The target is a DUF6883 domain-containing protein from Chloroflexota.

Target sequence: MRIIGEVVIPPDKLSRYLLVWRPKSDKSQFLAQAGFTTQNTTDLDRALRRLVIENDAIPDRRDEYGQFVQIEGLLTGPSATLHVVIVWIRPANDARFRFVTLKPAR

Starting nanobody, numbered sequentially like the target: EVQLVESGGGLVQPGGSLRLSCAASGYSVDELKMGWYRQAPGKGREFVAAIRRGFGPKYADSVKGRFTISRDNSKNTVYLQMNSLRAEDTAVYYCAALDPDAGLKEYWGQGTQVTVSS

Predicted starting complex, target first:
Amino acid sequence: MRIIGEVVIPPDKLSRYLLVWRPKSDKSQFLAQAGFTTQNTTDLDRALRRLVIENDAIPDRRDEYGQFVQIEGLLTGPSATLHVVIVWIRPANDARFRFVTLKPAR
Amino acid sequence: EVQLVESGGGLVQPGGSLRLSCAASGYSVDELKMGWYRQAPGKGREFVAAIRRGFGPKYADSVKGRFTISRDNSKNTVYLQMNSLRAEDTAVYYCAALDPDAGLKEYWGQGTQVTVSS
Repeated sequence: MRIIGEVVIPPDKLSRYLLVWRPKSDKSQFLAQAGFTTQNTTDLDRALRRLVIENDAIPDRRDEYGQFVQIEGLLTGPSATLHVVIVWIRPANDARFRFVTLKPAR
Repeated sequence: EVQLVESGGGLVQPGGSLRLSCAASGYSVDELKMGWYRQAPGKGREFVAAIRRGFGPKYADSVKGRFTISRDNSKNTVYLQMNSLRAEDTAVYYCAALDPDAGLKEYWGQGTQVTVSS
């Protein structure tokens, strides 16, 4: 299925989670390979939204918060392209999918 | 692997309070969905409460207003504050985690017994 319409990407997920080094489950070193840093968070936001438009969403499980979907695709940054899986959730009371996390594909 | 260890269970009178703890290792609790579930004798496991970054906490209707889930990231620990306990709250309480990076894999603790009896 293709997600049509706006998605929710909380700015704090970009500026305080994805792009900030963490001792466990760090995403920042992976994303830096494509040139994403805290200095260009809008580039990451745009790349994530482009990936949603260009790829099919695959339904996953549902939990108390809502319906998960995964989108596998290419995340193009300023200096390189990464192959990723993005996890999204559609809450029971919202039509919009909300960003959960990303991980390297495979 | 995520490992979860519950503690804080015990015997308490109706109307009393307990605080359960769930210490996690192997992954940061702030990026997992963390939850509490319970199982009374002869019944299936039921949802109690959940916490997930970016969402408000969720509660089963039977515990709303009495139980509070919270998270301490510095201790990598999740808590369940249980107030106004009733006999029907008697169960083994399990901590569970859902890891979105591992195909939504579920991890479960061993459980801690809560008994509400006079």

Every structure and binding outcome here was predicted by computer, not measured.

We began with the nanobody mutations S28A and R52H, predicted to be indistinguishable from the starting design. Position 28 only grazed the target either way. In CDR2, histidine gave up arginine's salt bridge to the target's D63 and its packing on F68, but stayed against Y65, suggesting that this salt bridge was dispensable.

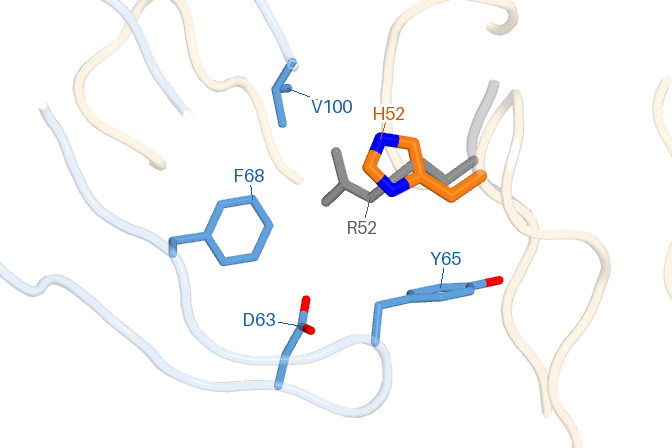
R52H near target D63, Y65 and F68, with the old side chain gray, the new one orange and target residues blue. Throughout, dashed lines are the polar contacts of just the one model drawn; the text goes by what most predictions agree on, which may be fewer bonds.

For F55S with E106S, the computed effect on binding was strongly negative, with no reliable pose. F55 had nestled against the target's Y65, I89, P91 and R98, while E106 in CDR3 had paired with its R61. Serine offers neither bulk nor charge, so either loss could have mattered.

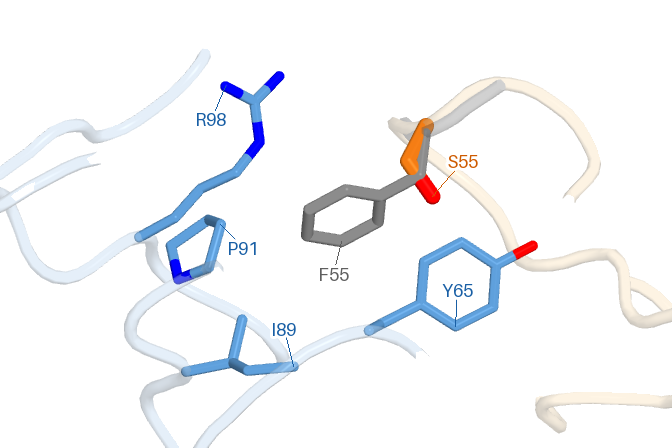
F55S laid onto the earlier pose, with target Y65, I89, P91 and R98.

The Y27F, L98P mutant was modelled as much looser than the current lead, and its placement was uncertain. Y27 in CDR1 had hydrogen-bonded to the target's S25, and L98 in CDR3 had rested on its F68. Phenylalanine lacks the hydroxyl, and proline may have distorted the loop.

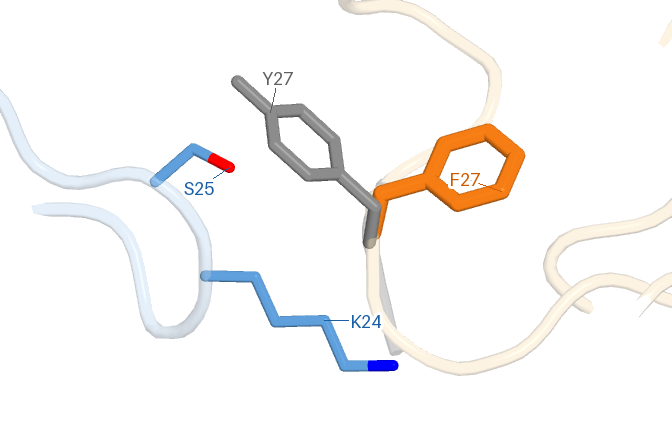
Y27F laid onto the earlier pose, with target K24 and S25.

The predicted effect of I51D with L98F was very unfavorable, again without a dependable pose. I51 had hardly met the target, so a charge there may have unsettled the nanobody itself. The new ring might also have crowded the target's F68.

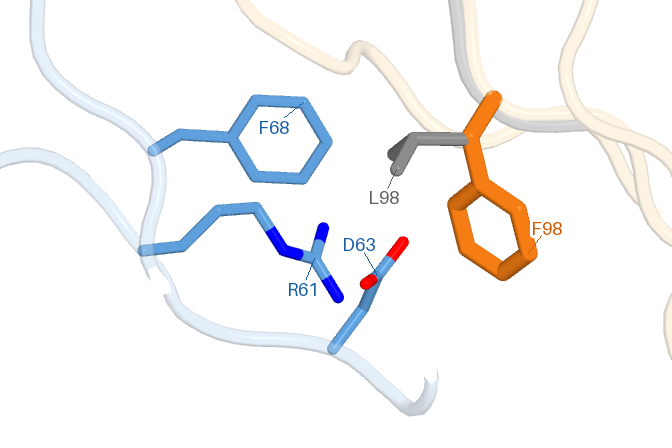
L98F laid onto the earlier pose, with target R61, D63 and F68.

E31N with L98M seemed to hurt predicted binding, leaving the pose in doubt. Neutral asparagine could not reproduce the salt bridge from E31 in CDR1 to the target's K13, and flexible methionine may have fitted less snugly against the target's F68.

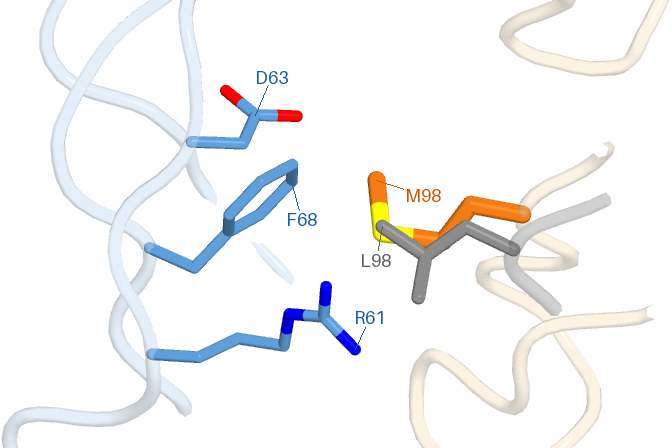
L98M with target R61, D63 and F68.

According to the model, L98F with D101T probably impaired recognition, and no convincing complex emerged. D101 in CDR3 had formed a salt bridge with the target's K27, which threonine cannot do. L98F, however, remained a suspect too.

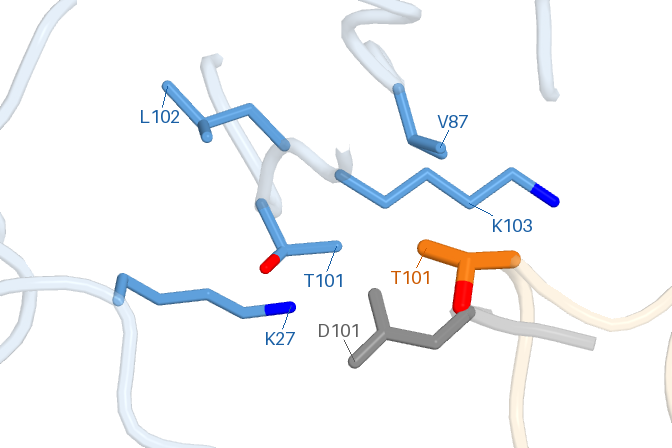
D101T with target K27, T101 and K103.

R52W with P57T came out as probably tighter in the prediction and became the current lead. Tryptophan surrendered the salt bridge to the target's D63 but spread across Y65, F68, I89 and V100, a hydrophobic patch well suited to a broad ring. T57, like the proline, only brushed the target, making W52 the likelier cause, though it was not tested alone. Meanwhile, the binder's E31 switched from the target's K13 to R22, which the binder's D30 released.

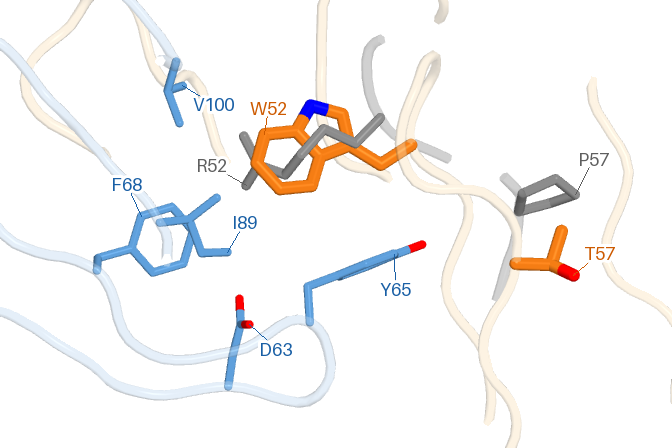
R52W and P57T with target D63, Y65, F68, I89 and V100.

For I51W with A102S, the computed effect was positive, and both mutations were carried forward. Position 51 in CDR2 kept its backbone hydrogen bond to the target's Y65, while S102 in CDR3 just reached its K103. The binder's framework Y37 regained a hydrogen bond to the target's E64. With little new contact from the mutated side chains, the benefit may have been indirect.

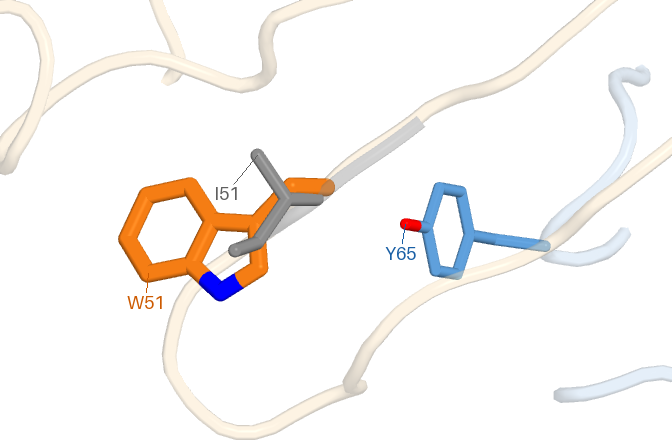
I51W with target Y65.

The F55I, T57E mutant was expected to bind far more loosely than the current lead. Isoleucine held on to the target's Y65 but lost I89 and R98, while position 57 remained peripheral. A short, branched side chain apparently could not span the surface that the ring had covered.

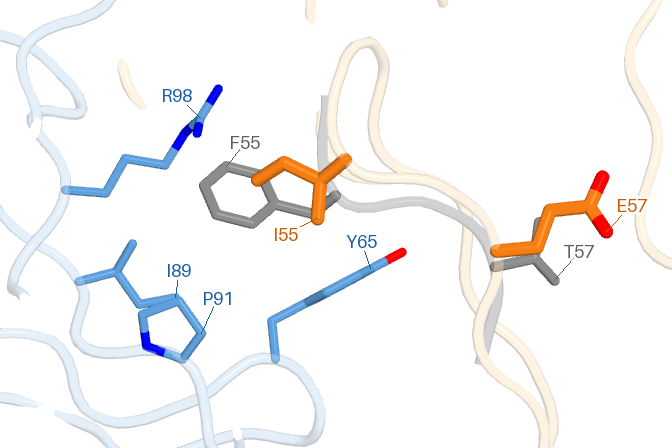
F55I and T57E with target Y65, I89, P91 and R98.

The predicted effect of K33R with G54E was favorable, and this mutant became the current lead. In CDR1, R33 preserved lysine's salt bridges to the target's D63 and E64. In CDR2, glutamate replaced a backbone hydrogen bond to the target's R98 with salt bridges to both K13 and R98. That charge pairing was a plausible source of the gain, although arginine may have contributed.

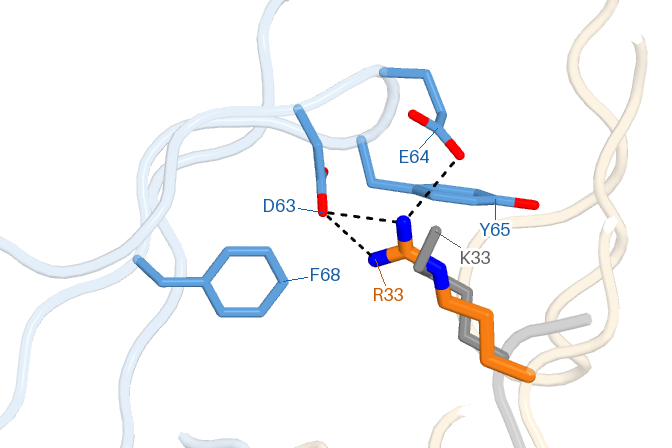
K33R with target D63, E64, Y65 and F68.

E31D with E54F seemed to hurt modelled binding badly. D31 retained the salt bridge to the target's R22, whereas F54 merely leaned on its K13, losing the charge pairing with K13 and R98. This pointed to a preference for an acid at position 54.

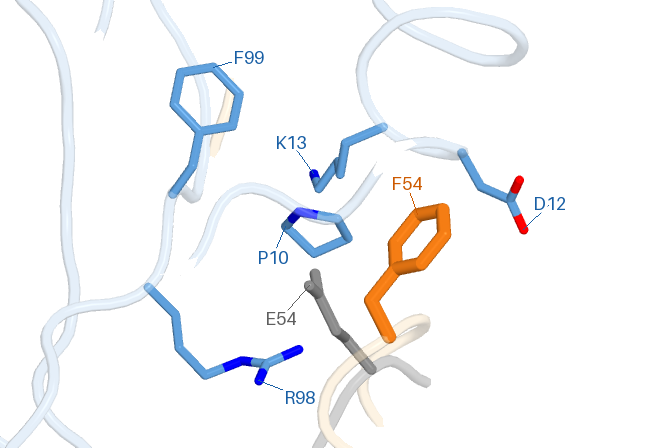
E54F with target P10, D12, K13, R98 and F99.

In the model, Y27G with D101V probably impaired recognition severely. Glycine abandoned tyrosine's packing on the target's K24. D101 by now hydrogen-bonded to the target's Y17, and valine lost that bond while still touching Y17 and S25. The binder's S102 also lost the backbone hydrogen bond it had acquired to the target's K103.

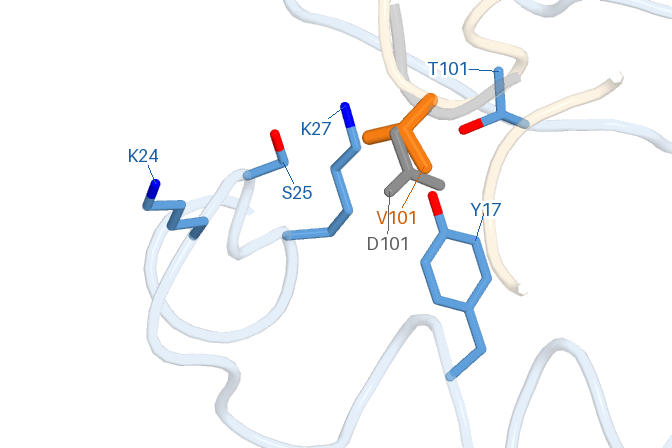
D101V with target Y17, K24, S25, K27 and T101.

L98I with G103D was predicted to be looser than the current lead. Position 98 now only skimmed the target with either side chain. D103 in CDR3 gained a salt bridge to the target's K103, but the neighboring S102 lost its backbone bond to that lysine. Perhaps the loop needed glycine's flexibility more than another charge pair.

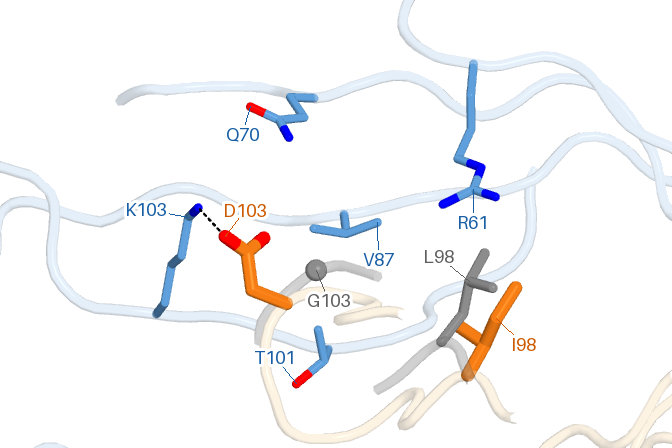
G103D and L98I with target R61, Q70, V87, T101 and K103.

For R33H with F55L, the computed effect was negative. Histidine reduced the salt bridges with the target's D63 and E64 to a hydrogen bond with D63. Leucine still covered the target's Y65, I89 and P91 but missed R98. Either weakened contact could have explained the decline.

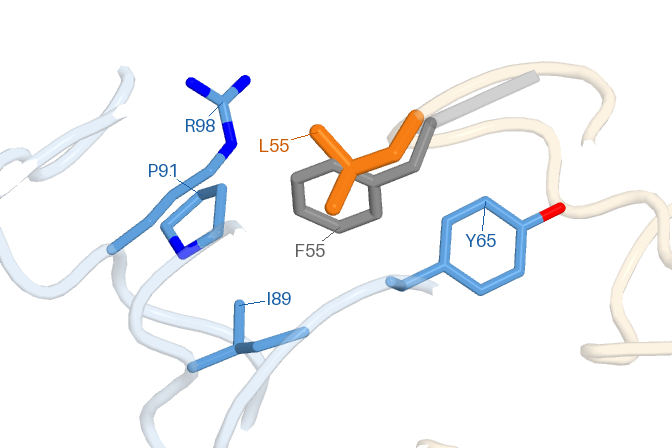
F55L with target Y65, I89, P91 and R98.

The D99M, L104I mutant was modelled as much looser. In CDR3, isoleucine lost both leucine's packing on the target's F68 and its backbone bond to R61, perhaps because branching near the backbone fitted poorly. D99 had made little contact, but may have supported the loop, since the binder's D101 also let go of the target's Y17.

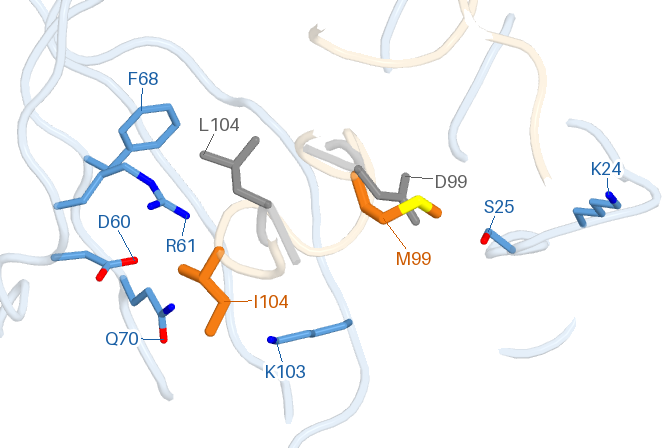
L104I and D99M with target K24, S25, D60, R61, F68, Q70 and K103.

The predicted effect of G56Y with D101W was strongly unfavorable, and no trustworthy pose was found. G56 in CDR2 had bonded to the target's Y65 through its backbone, and D101 had sat against its Y17, S25 and K27. Large rings may have overfilled either spot.

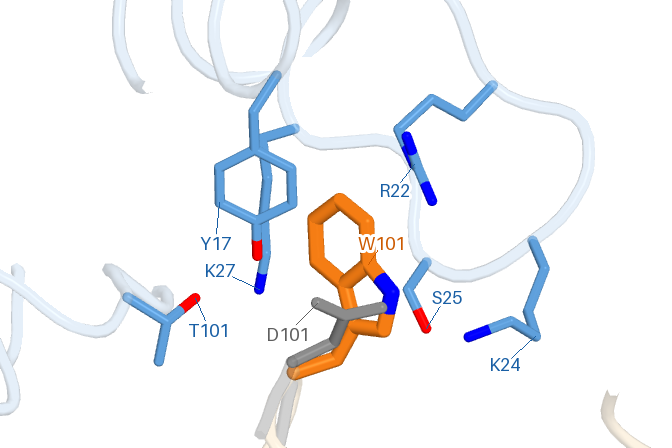
D101W laid onto the earlier pose, with target Y17, R22, K24, S25, K27 and T101.

W51I with S102A, restoring the starting residues, seemed to hurt predicted binding. The backbone bonds from these positions to the target's Y65 and K103 disappeared, as did the bond from the binder's Y37 to the target's E64. This supported the earlier pair of mutations without separating their contributions.

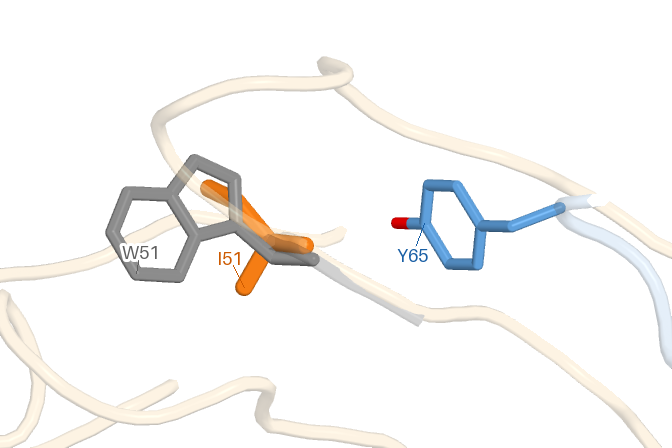
W51I with target Y65.

According to the model, E54H with L104F probably impaired recognition greatly. F104 kept leucine's contacts with the target's R61 and F68, but H54 lost the salt bridges to its K13 and R98. The missing acid was again the likelier explanation, though the binder's S102 also released the target's K103.

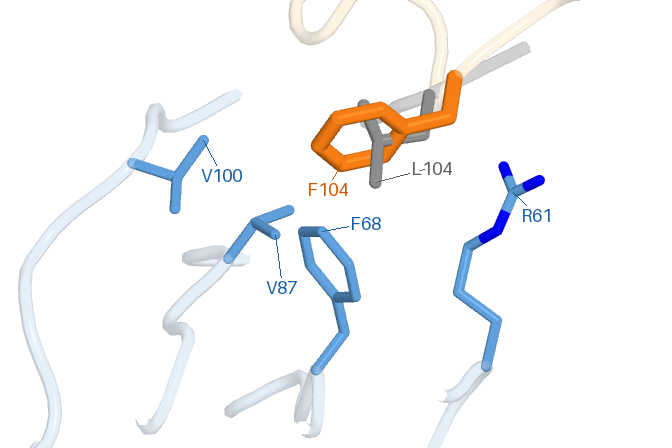
L104F with target R61, F68, V87 and V100.

W52M with D101V was predicted to be far looser than the current lead, with no credible pose. Methionine lacked the broad ring that had covered the target's Y65, F68, I89 and V100, and valine could not supply aspartate's hydrogen bond to its Y17. Both may have contributed.

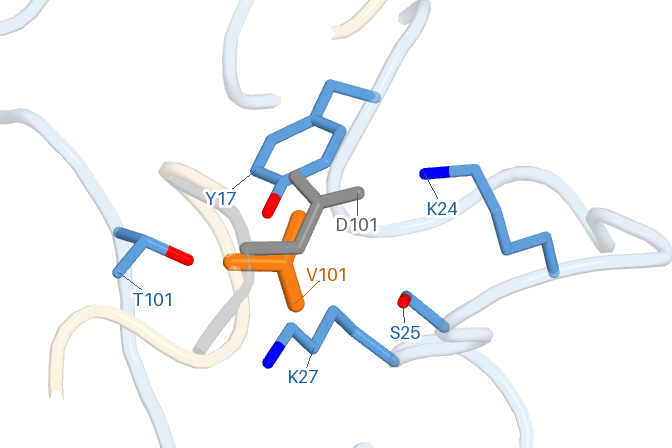
D101V laid onto the earlier pose, with target Y17, K24, S25, K27 and T101.

The best design overall carried K33R, I51W, R52W, G54E, P57T and A102S. It was predicted to bind far better than the starting nanobody, with a confidently modelled interface.

Its sequence: EVQLVESGGGLVQPGGSLRLSCAASGYSVDELRMGWYRQAPGKGREFVAAWWREFGTKYADSVKGRFTISRDNSKNTVYLQMNSLRAEDTAVYYCAALDPDSGLKEYWGQGTQVTVSS

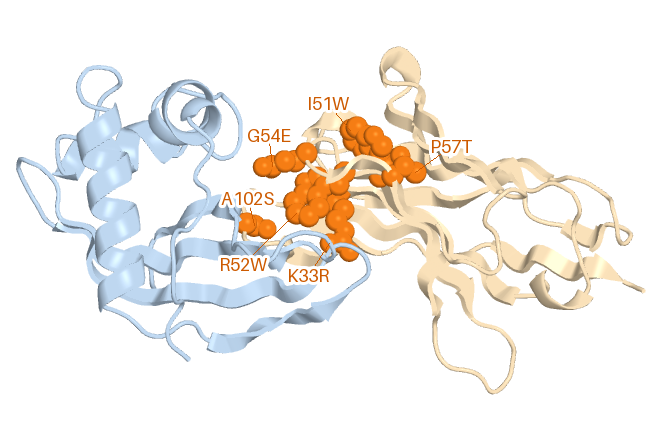
The whole final complex, with the target pale blue, the binder pale orange and side chains that differ from the start as orange spheres.

So what did this target want? Because mutations came in pairs, the lessons for single positions remain inferences. The predictions favored aromatic bulk in CDR2, with W52 and F55 covering the target's hydrophobic surface around Y65, F68, I89, P91 and V100, and L104 reaching its F68 from CDR3. Around that core they favored matched charges: a basic residue at binder position 33 for the target's D63 and E64, an acid at 54 for its K13 and R98, and acids at 31 and 106 for its R22 and R61. They also favored keeping the binder's Y27 against the target's K24, a small, polar D101 beside its Y17, and W51 together with S102.

The changes to avoid, on these predictions, were shrinking the rings at binder positions 52 and 55, removing the charge at 33, 54 or 101, and replacing the glycines at 56 and 103. Every mutant that altered L98 or L104 also fared worse, so the predictions favored leaving both leucines alone.